A glutamine in a loop just beyond the end of a helix was the most distinctive residue of the site on DdrOC, a bacterial helix-turn-helix transcriptional regulator. Residues from all three binding loops of the starting nanobody converged on it. All structures and binding outcomes described here were estimated by computation, and none has been measured.

Target sequence: MTLFVMDTTLQKSFGMRCKELRAGLGCSQEQFANLIEMDRSYYASIEVGRRNVSLSNLKKIADGFQITISELMRGVE

Starting nanobody sequence: QLQLVESGGGLVQAGGSMRLSCAASRNVDKYFVGWHRQAPGKQRELVAKIWKTLEVYADSVKGRFTISRDNTKNTVYLQMNSLKVEDTAVYYCAAEYPLRKDEYWGQGTQVTVSS

Predicted structure:
Amino acid sequence: MTLFVMDTTLQKSFGMRCKELRAGLGCSQEQFANLIEMDRSYYASIEVGRRNVSLSNLKKIADGFQITISELMRGVE
Amino acid sequence: QLQLVESGGGLVQAGGSMRLSCAASRNVDKYFVGWHRQAPGKQRELVAKIWKTLEVYADSVKGRFTISRDNTKNTVYLQMNSLKVEDTAVYYCAAEYPLRKDEYWGQGTQVTVSS
């Protein structure tokens, strides 16, 4: 049993966190998706809370922001 | 230690162009490398930074300035076109690696844009 329950509240919270961090970085969704070698449409879906993100994709996103997965998930509930 | 050395600054007329260089003493592939500037009496502000495919620009310089890097020379460049008097500042090269809280700064180079 994973810690994460499948519901859109958590996915939306994570998406908002990603959007916040990307705004602080100062780049577009397209620029960030290209940086982390992720499909632009897929990444955009993450930010609006439409994806249940794998651990592998969490790592890609965290690496793109140059933060730990722990810091990426800060405040995500 | 990482050392950053800026070059290319000087005096230029408004509307002119200038290219700044930042030579790193070792490989900076893991770093955001970029340029900040500080005008007299103002706070230092980001101008542009680059890491991998990502290029970020301040709104005030978009379309006029271009950041680039030459990985074979550990050097980052700032091409400044259509210069304005308000671009007058000391320009500092910086290399930042937030994961390790590493931050290195060059000594700065003066850019003066005359009307």

Residues were numbered sequentially along each chain, not by an antibody scheme, making that glutamine Q66. In the binder's CDR1, the backbone of K30 hydrogen-bonded to it, and F32 lay against both it and target L25. Y97, P98 and L99 of CDR3 also gathered around Q66, with L99 reaching target I67. CDR2 covered a neighboring, largely nonpolar patch: binder W51 spanned target L35, G64 and Q66, while binder L54 nestled among target L25, C27, Q31 and L35. This design was the first baseline, meaning the best design so far, to which a script applied each step's swaps.

Step 1, L54→I/Y97→V/P98→R, was computed to be strongly unfavorable. The variant could not be placed reliably on the target, so its new contacts were unknown. Isoleucine moved the side-chain branch closer to the backbone at position 54, while the CDR3 swaps replaced two rings that had rested on target Q66. Any of these changes could have been responsible, and none was kept.

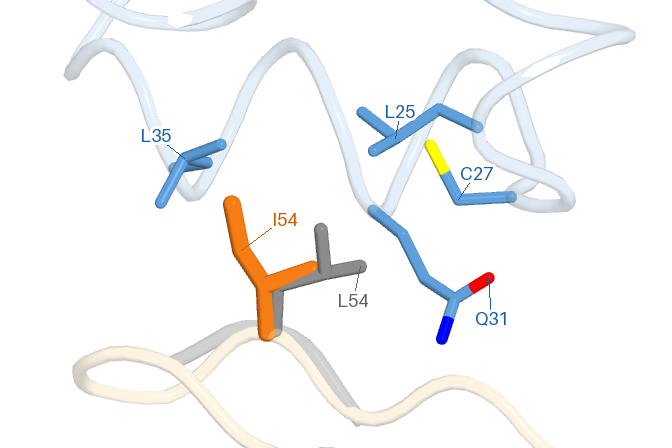
L54→I, laid onto the earlier pose near target L25, C27, Q31 and L35, with the old side chain gray, the new one orange and target residues blue. Dashes in these pictures mark polar contacts in a single prediction; the text follows the consensus of the predictions, so the two can differ.

With L54→N/L99→I in step 2, predicted affinity fell sharply, and the baseline stood. No dependable model of the complex emerged. Asparagine is close to leucine in size, but its amide is costly to bury beside groups such as target L25 and L35. That was a plausible cause, although reshaping binder L99 against target Q66 and I67 may also have mattered.

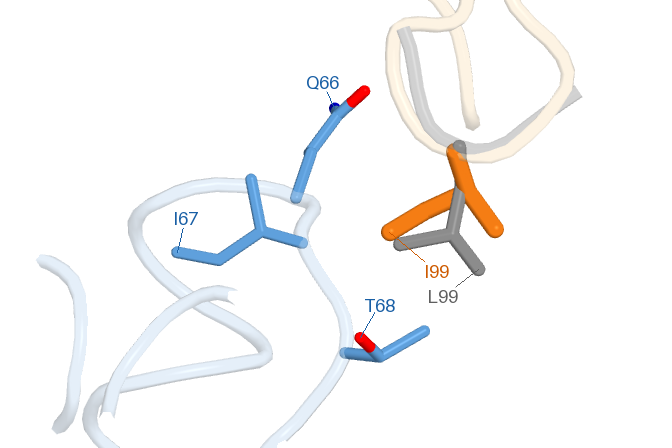
L99→I, superimposed on the earlier pose beside target Q66, I67 and T68.

Step 3 combined F32→M/W51→G/P98→Y and was predicted to be very harmful. All three original residues had touched target Q66, and the two aromatics had also covered target L25 and L35. Flexible methionine and glycine, which has no side chain, probably offered a poorer surface than those rings, but the binding geometry was too uncertain to confirm this. The swaps were discarded.

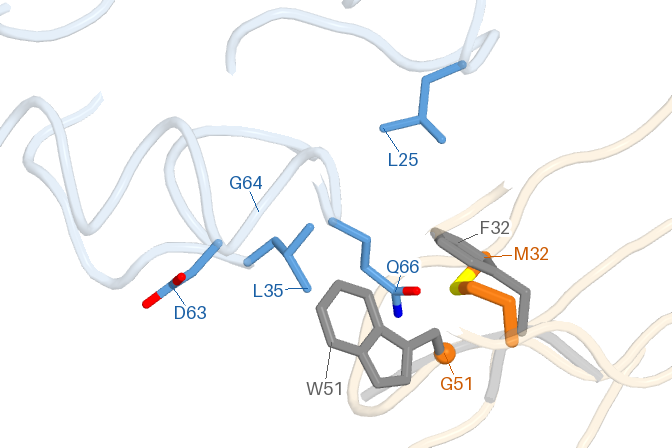
W51→G and F32→M, placed on the earlier pose with target L25, L35, D63, G64 and Q66.

In step 4, W51→G/L54→I lowered predicted affinity and was not retained. Here the binder settled in a shifted position. G51 only grazed target Q66, and I54 kept target L25 and L35 but traded C27 and Q31 for G64. Binder F32 gained a contact with target F65, and the backbone of binder K52 gained a hydrogen bond to Q66. However, binder K52, E55 and V56 lost their respective contacts with target L35, Q31 and G26. The original tryptophan and leucine, taken together, thus appeared to help seat the rest of CDR2.

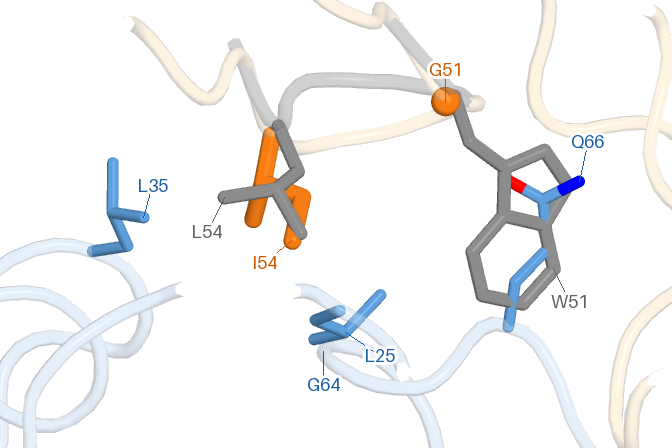
L54→I and W51→G near target L25, L35, G64 and Q66, with the old binder laid onto the new pose.

L54→Y/Y97→I, in step 5, brought a large fall in predicted affinity and was dropped. With no trustworthy structure for the variant, only the old contacts offered clues. Tyrosine may have been too long for the space that leucine had filled, and isoleucine removed a flat ring from beside target Q66.

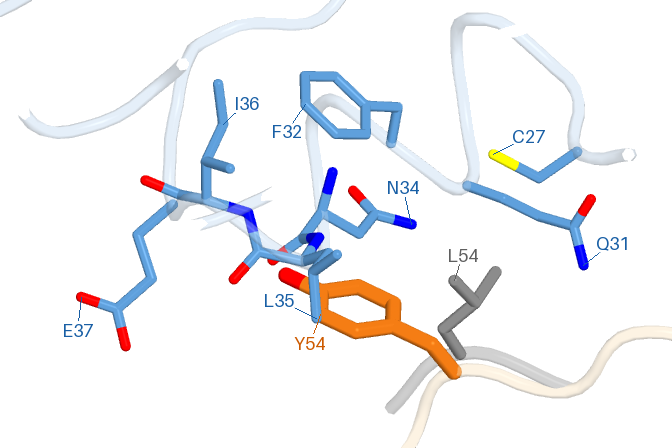
L54→Y, overlaid on the earlier pose among target C27, Q31, F32, N34, L35, I36 and E37.

Step 6 introduced W51→T/V56→T, which was computed to be highly unfavorable and left the baseline unchanged. The binder's placement was unresolved. Threonine seemed too short to bridge target L35, G64 and Q66 as tryptophan had. At position 56 it preserved valine's shape but added a hydroxyl to a side chain that had lain against target G26.

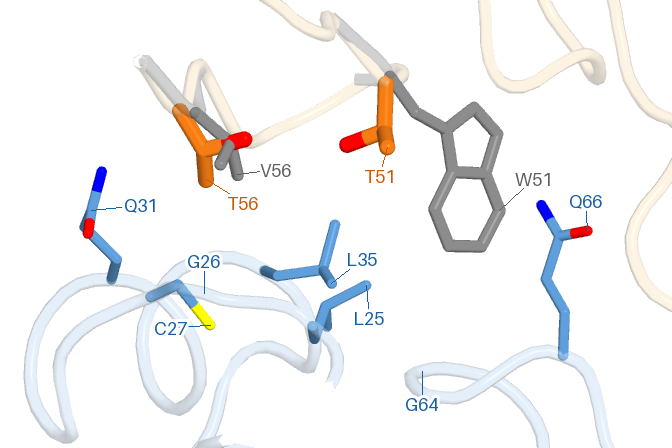
W51→T and V56→T, set on the earlier pose with target L25, G26, C27, Q31, L35, G64 and Q66.

The swaps of step 7, T53→Y/P98→T, were predicted to be harmful and were set aside. Binder T53 had only brushed target N34 and L35, whereas P98 had pressed on Q66. Extra bulk at the edge of the site or altered geometry in CDR3 could have explained the decline, but no reliable arrangement was found that might distinguish them.

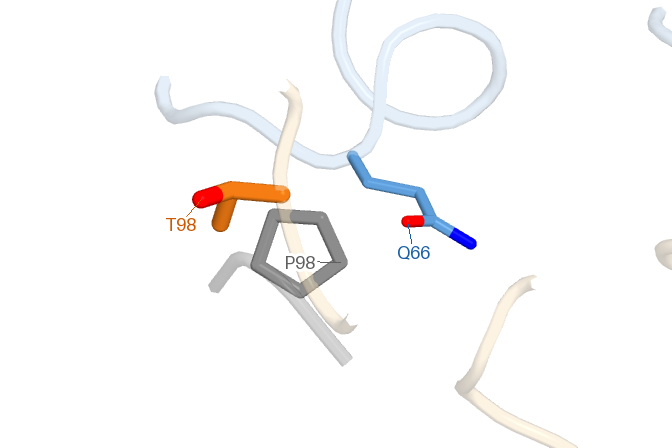
P98→T beside target Q66.

After F32→H/K49→F/L99→H in step 8, predicted affinity fell steeply, so the baseline remained. Both histidines put polar rings where nonpolar side chains had met the target, at L25 and Q66 for F32 and at Q66 and I67 for L99. Binder K49 had made only a glancing contact with target L25. Whether phenylalanine could add anything there was unknown, because the complex was poorly defined.

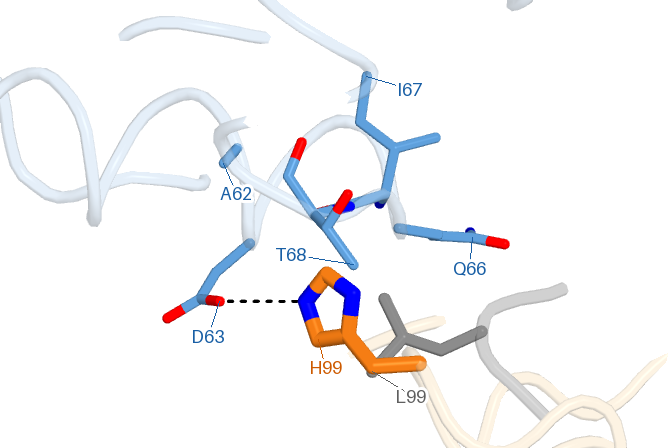
L99→H with target A62, D63, Q66, I67 and T68.

Step 9, F32→I/T53→N/L99→Y, was computed to be unfavorable and was not carried forward. It exchanged an aromatic side chain for an aliphatic one at position 32 and did the reverse at 99. The result suggested that shape around target Q66 mattered as well as hydrophobicity, though the third swap and the lack of a credible bound structure made that tentative.

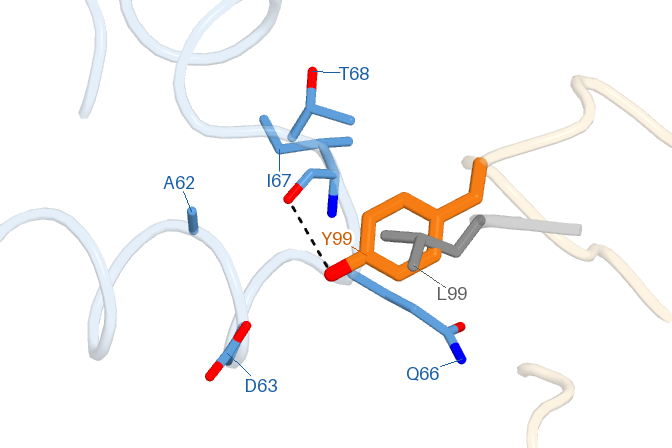
L99→Y with target A62, D63, Q66, I67 and T68.

Step 10 applied W51→S/E55→H/P98→N, a set predicted to be severely harmful and therefore rejected. Its new contacts could not be established. Binder E55 had bonded to target Q31 through its backbone, which histidine could in principle also do. Suspicion therefore fell more on the small polar residues that replaced tryptophan and proline next to target Q66.

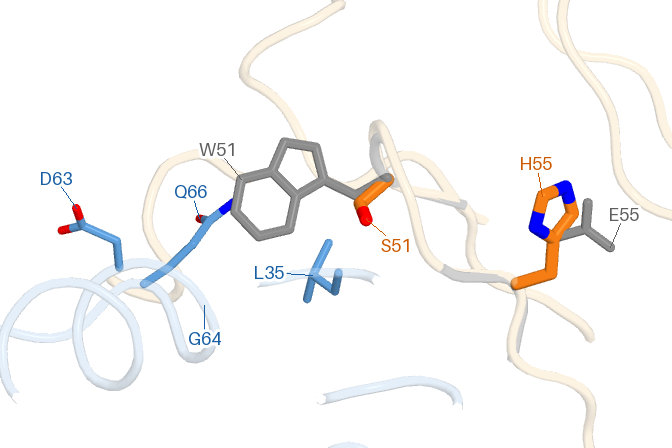
W51→S and E55→H, mapped onto the earlier pose with target L35, D63, G64 and Q66.

For K49→L/W51→H, in step 11, the computed effect was strongly unfavorable, and the baseline held. Histidine kept an aromatic ring at position 51, but a smaller and more polar one that may have covered target L35 poorly. The variant had no well-defined orientation, and the effect of losing the lysine near target L25 could not be separated out.

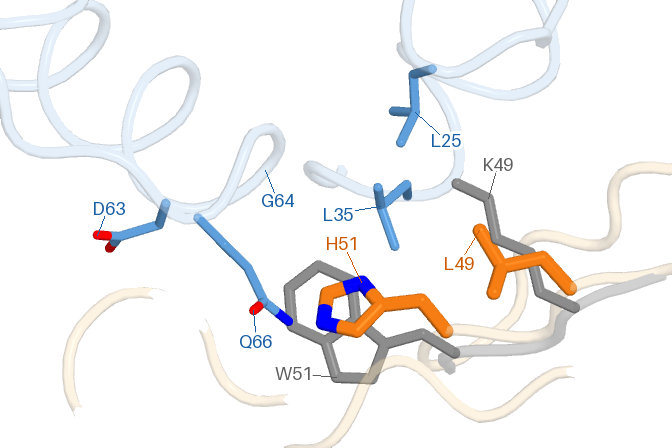
W51→H and K49→L, laid onto the earlier pose with target L25, L35, D63, G64 and Q66.

Step 12 made the swaps W51→Y/L54→N, and predicted affinity fell far below that of the baseline, which was kept. Again the model gave no firm placement. Tyrosine retained a broad aromatic face, whereas asparagine put an amide into the mostly nonpolar seat of L54, as in step 2. Asparagine was the likelier liability on chemical grounds, although this pair alone could not show it.

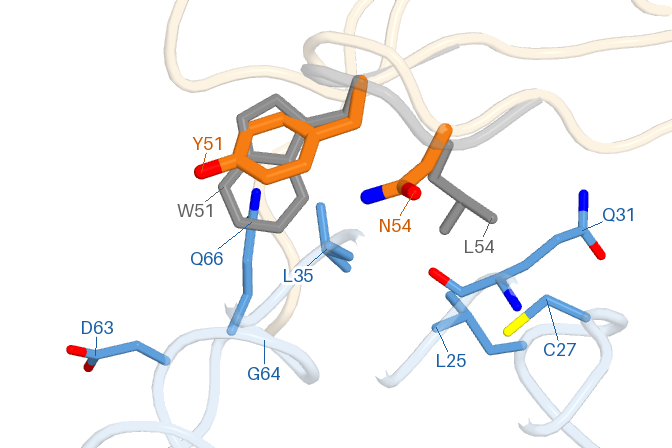
W51→Y and L54→N, superimposed on the earlier pose with target L25, C27, Q31, L35, D63, G64 and Q66.

In step 13, K49→S/L54→I/E96→I was predicted to be very harmful and was discarded. No convincing complex was obtained. Binder K49 and E96 had merely skimmed target L25 and Q66, respectively, leaving L54 as the only closely packed residue changed. As in steps 1 and 4, isoleucine there accompanied a decline, hinting that the patch could distinguish leucine from its isomer.

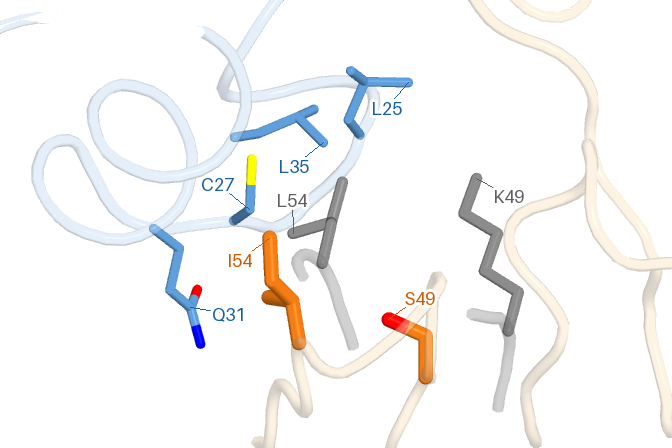
L54→I and K49→S near target L25, C27, Q31 and L35.

Step 14, D29→E/W51→Y/D102→E, was computed to be favorable and became the new baseline. Y51 gave up tryptophan's contact with target G64 but still lay against L35 and Q66, and it added a hydrogen bond to Q66. A ring tipped with a hydroxyl suits a position between a leucine and a glutamine. Binder residues 29 and 102 made no persistent target contact before or after, so tyrosine was the most plausible contributor, though it was not tested alone. The result also pointed further toward L54→N as the problem in step 12.

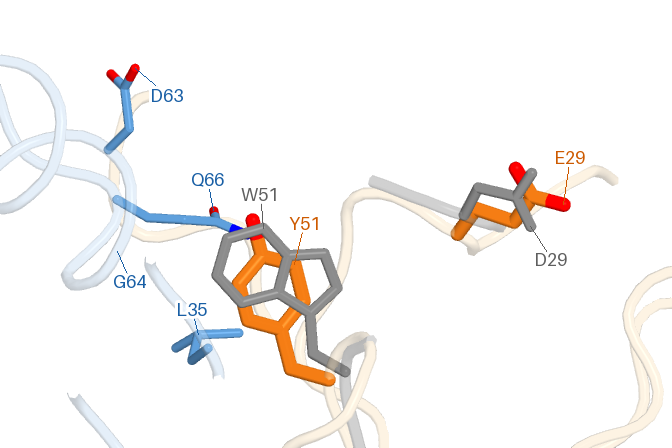
W51→Y and D29→E with target L35, D63, G64 and Q66.

With V33→I/P98→R in step 15, predicted affinity rose sharply, and both swaps joined the baseline. Proline had simply rested on target Q66. Arginine kept that contact, hydrogen-bonded to the backbone of target F65, and bonded to Q66 through its own backbone. Carbonyls at the end of a helix often lack partners, which may have made an arginine donor welcome at F65. Binder residue 33 stayed out of steady contact, although an indirect effect remained possible. P98→R had also been part of step 1, where its companion swaps or the different baseline presumably masked any benefit.

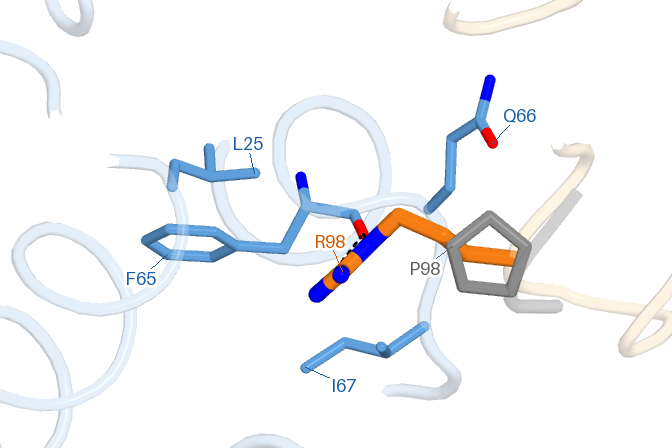
P98→R with target L25, F65, Q66 and I67.

Step 16, E96→Q/L99→T, was predicted to be strongly harmful and was not adopted. In the baseline, binder L99 lay across target Q66, I67 and T68 and shared a backbone-to-backbone hydrogen bond with Q66. The shorter threonine scarcely reached Q66 and I67, and that bond disappeared, as did the one from binder Y51 to Q66. Residue 96 touched Q66 only lightly in either form, so the loss of leucine seemed the likelier cause.

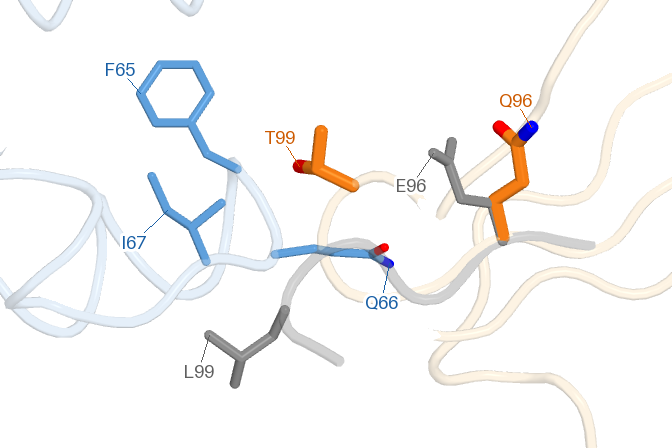
L99→T and E96→Q near target F65, Q66 and I67, with the old binder laid onto the new pose.

The best design overall came from step 15 and carried D29→E/V33→I/W51→Y/P98→R/D102→E. It was computed to be far more favorable than the starting nanobody, and its interface was modelled with confidence.

Final nanobody sequence: QLQLVESGGGLVQAGGSMRLSCAASRNVEKYFIGWHRQAPGKQRELVAKIYKTLEVYADSVKGRFTISRDNTKNTVYLQMNSLKVEDTAVYYCAAEYRLRKEEYWGQGTQVTVSS

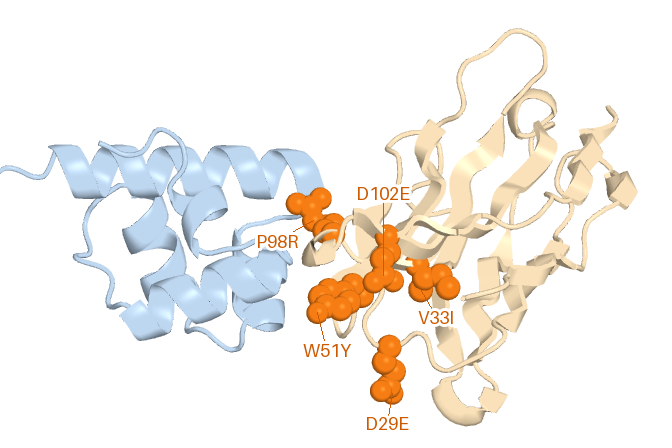
The whole final complex, with the target pale blue, the binder pale orange and the side chains that differ from the start as orange spheres.

The predictions favored a binder that both enclosed target Q66 and supplied it with hydrogen bonds. Those bonds came from the backbones of binder K30, R98 and L99 and from Y51, while the rings of F32 and Y97 added packing. The preferred side chains were a large aromatic with a hydroxyl at 51, a long hydrogen-bond donor at 98 to reach the backbone of target F65, and leucine at 99 to span target Q66 through T68.

On the neighboring patch, the predictions favored leucine at binder position 54, against target C27, Q31 and L35. Around it, binder K52 and V56 contacted target L35 and G26, and binder K49, T53 and E55 hydrogen-bonded to target L25, N34 and Q31, respectively. Because swaps always came in groups, the features to avoid were inferred from patterns: small residues or histidine at 51, isoleucine, asparagine or tyrosine at 54, loss of the aromatic packing of F32 or Y97, and replacement of the leucine at 99.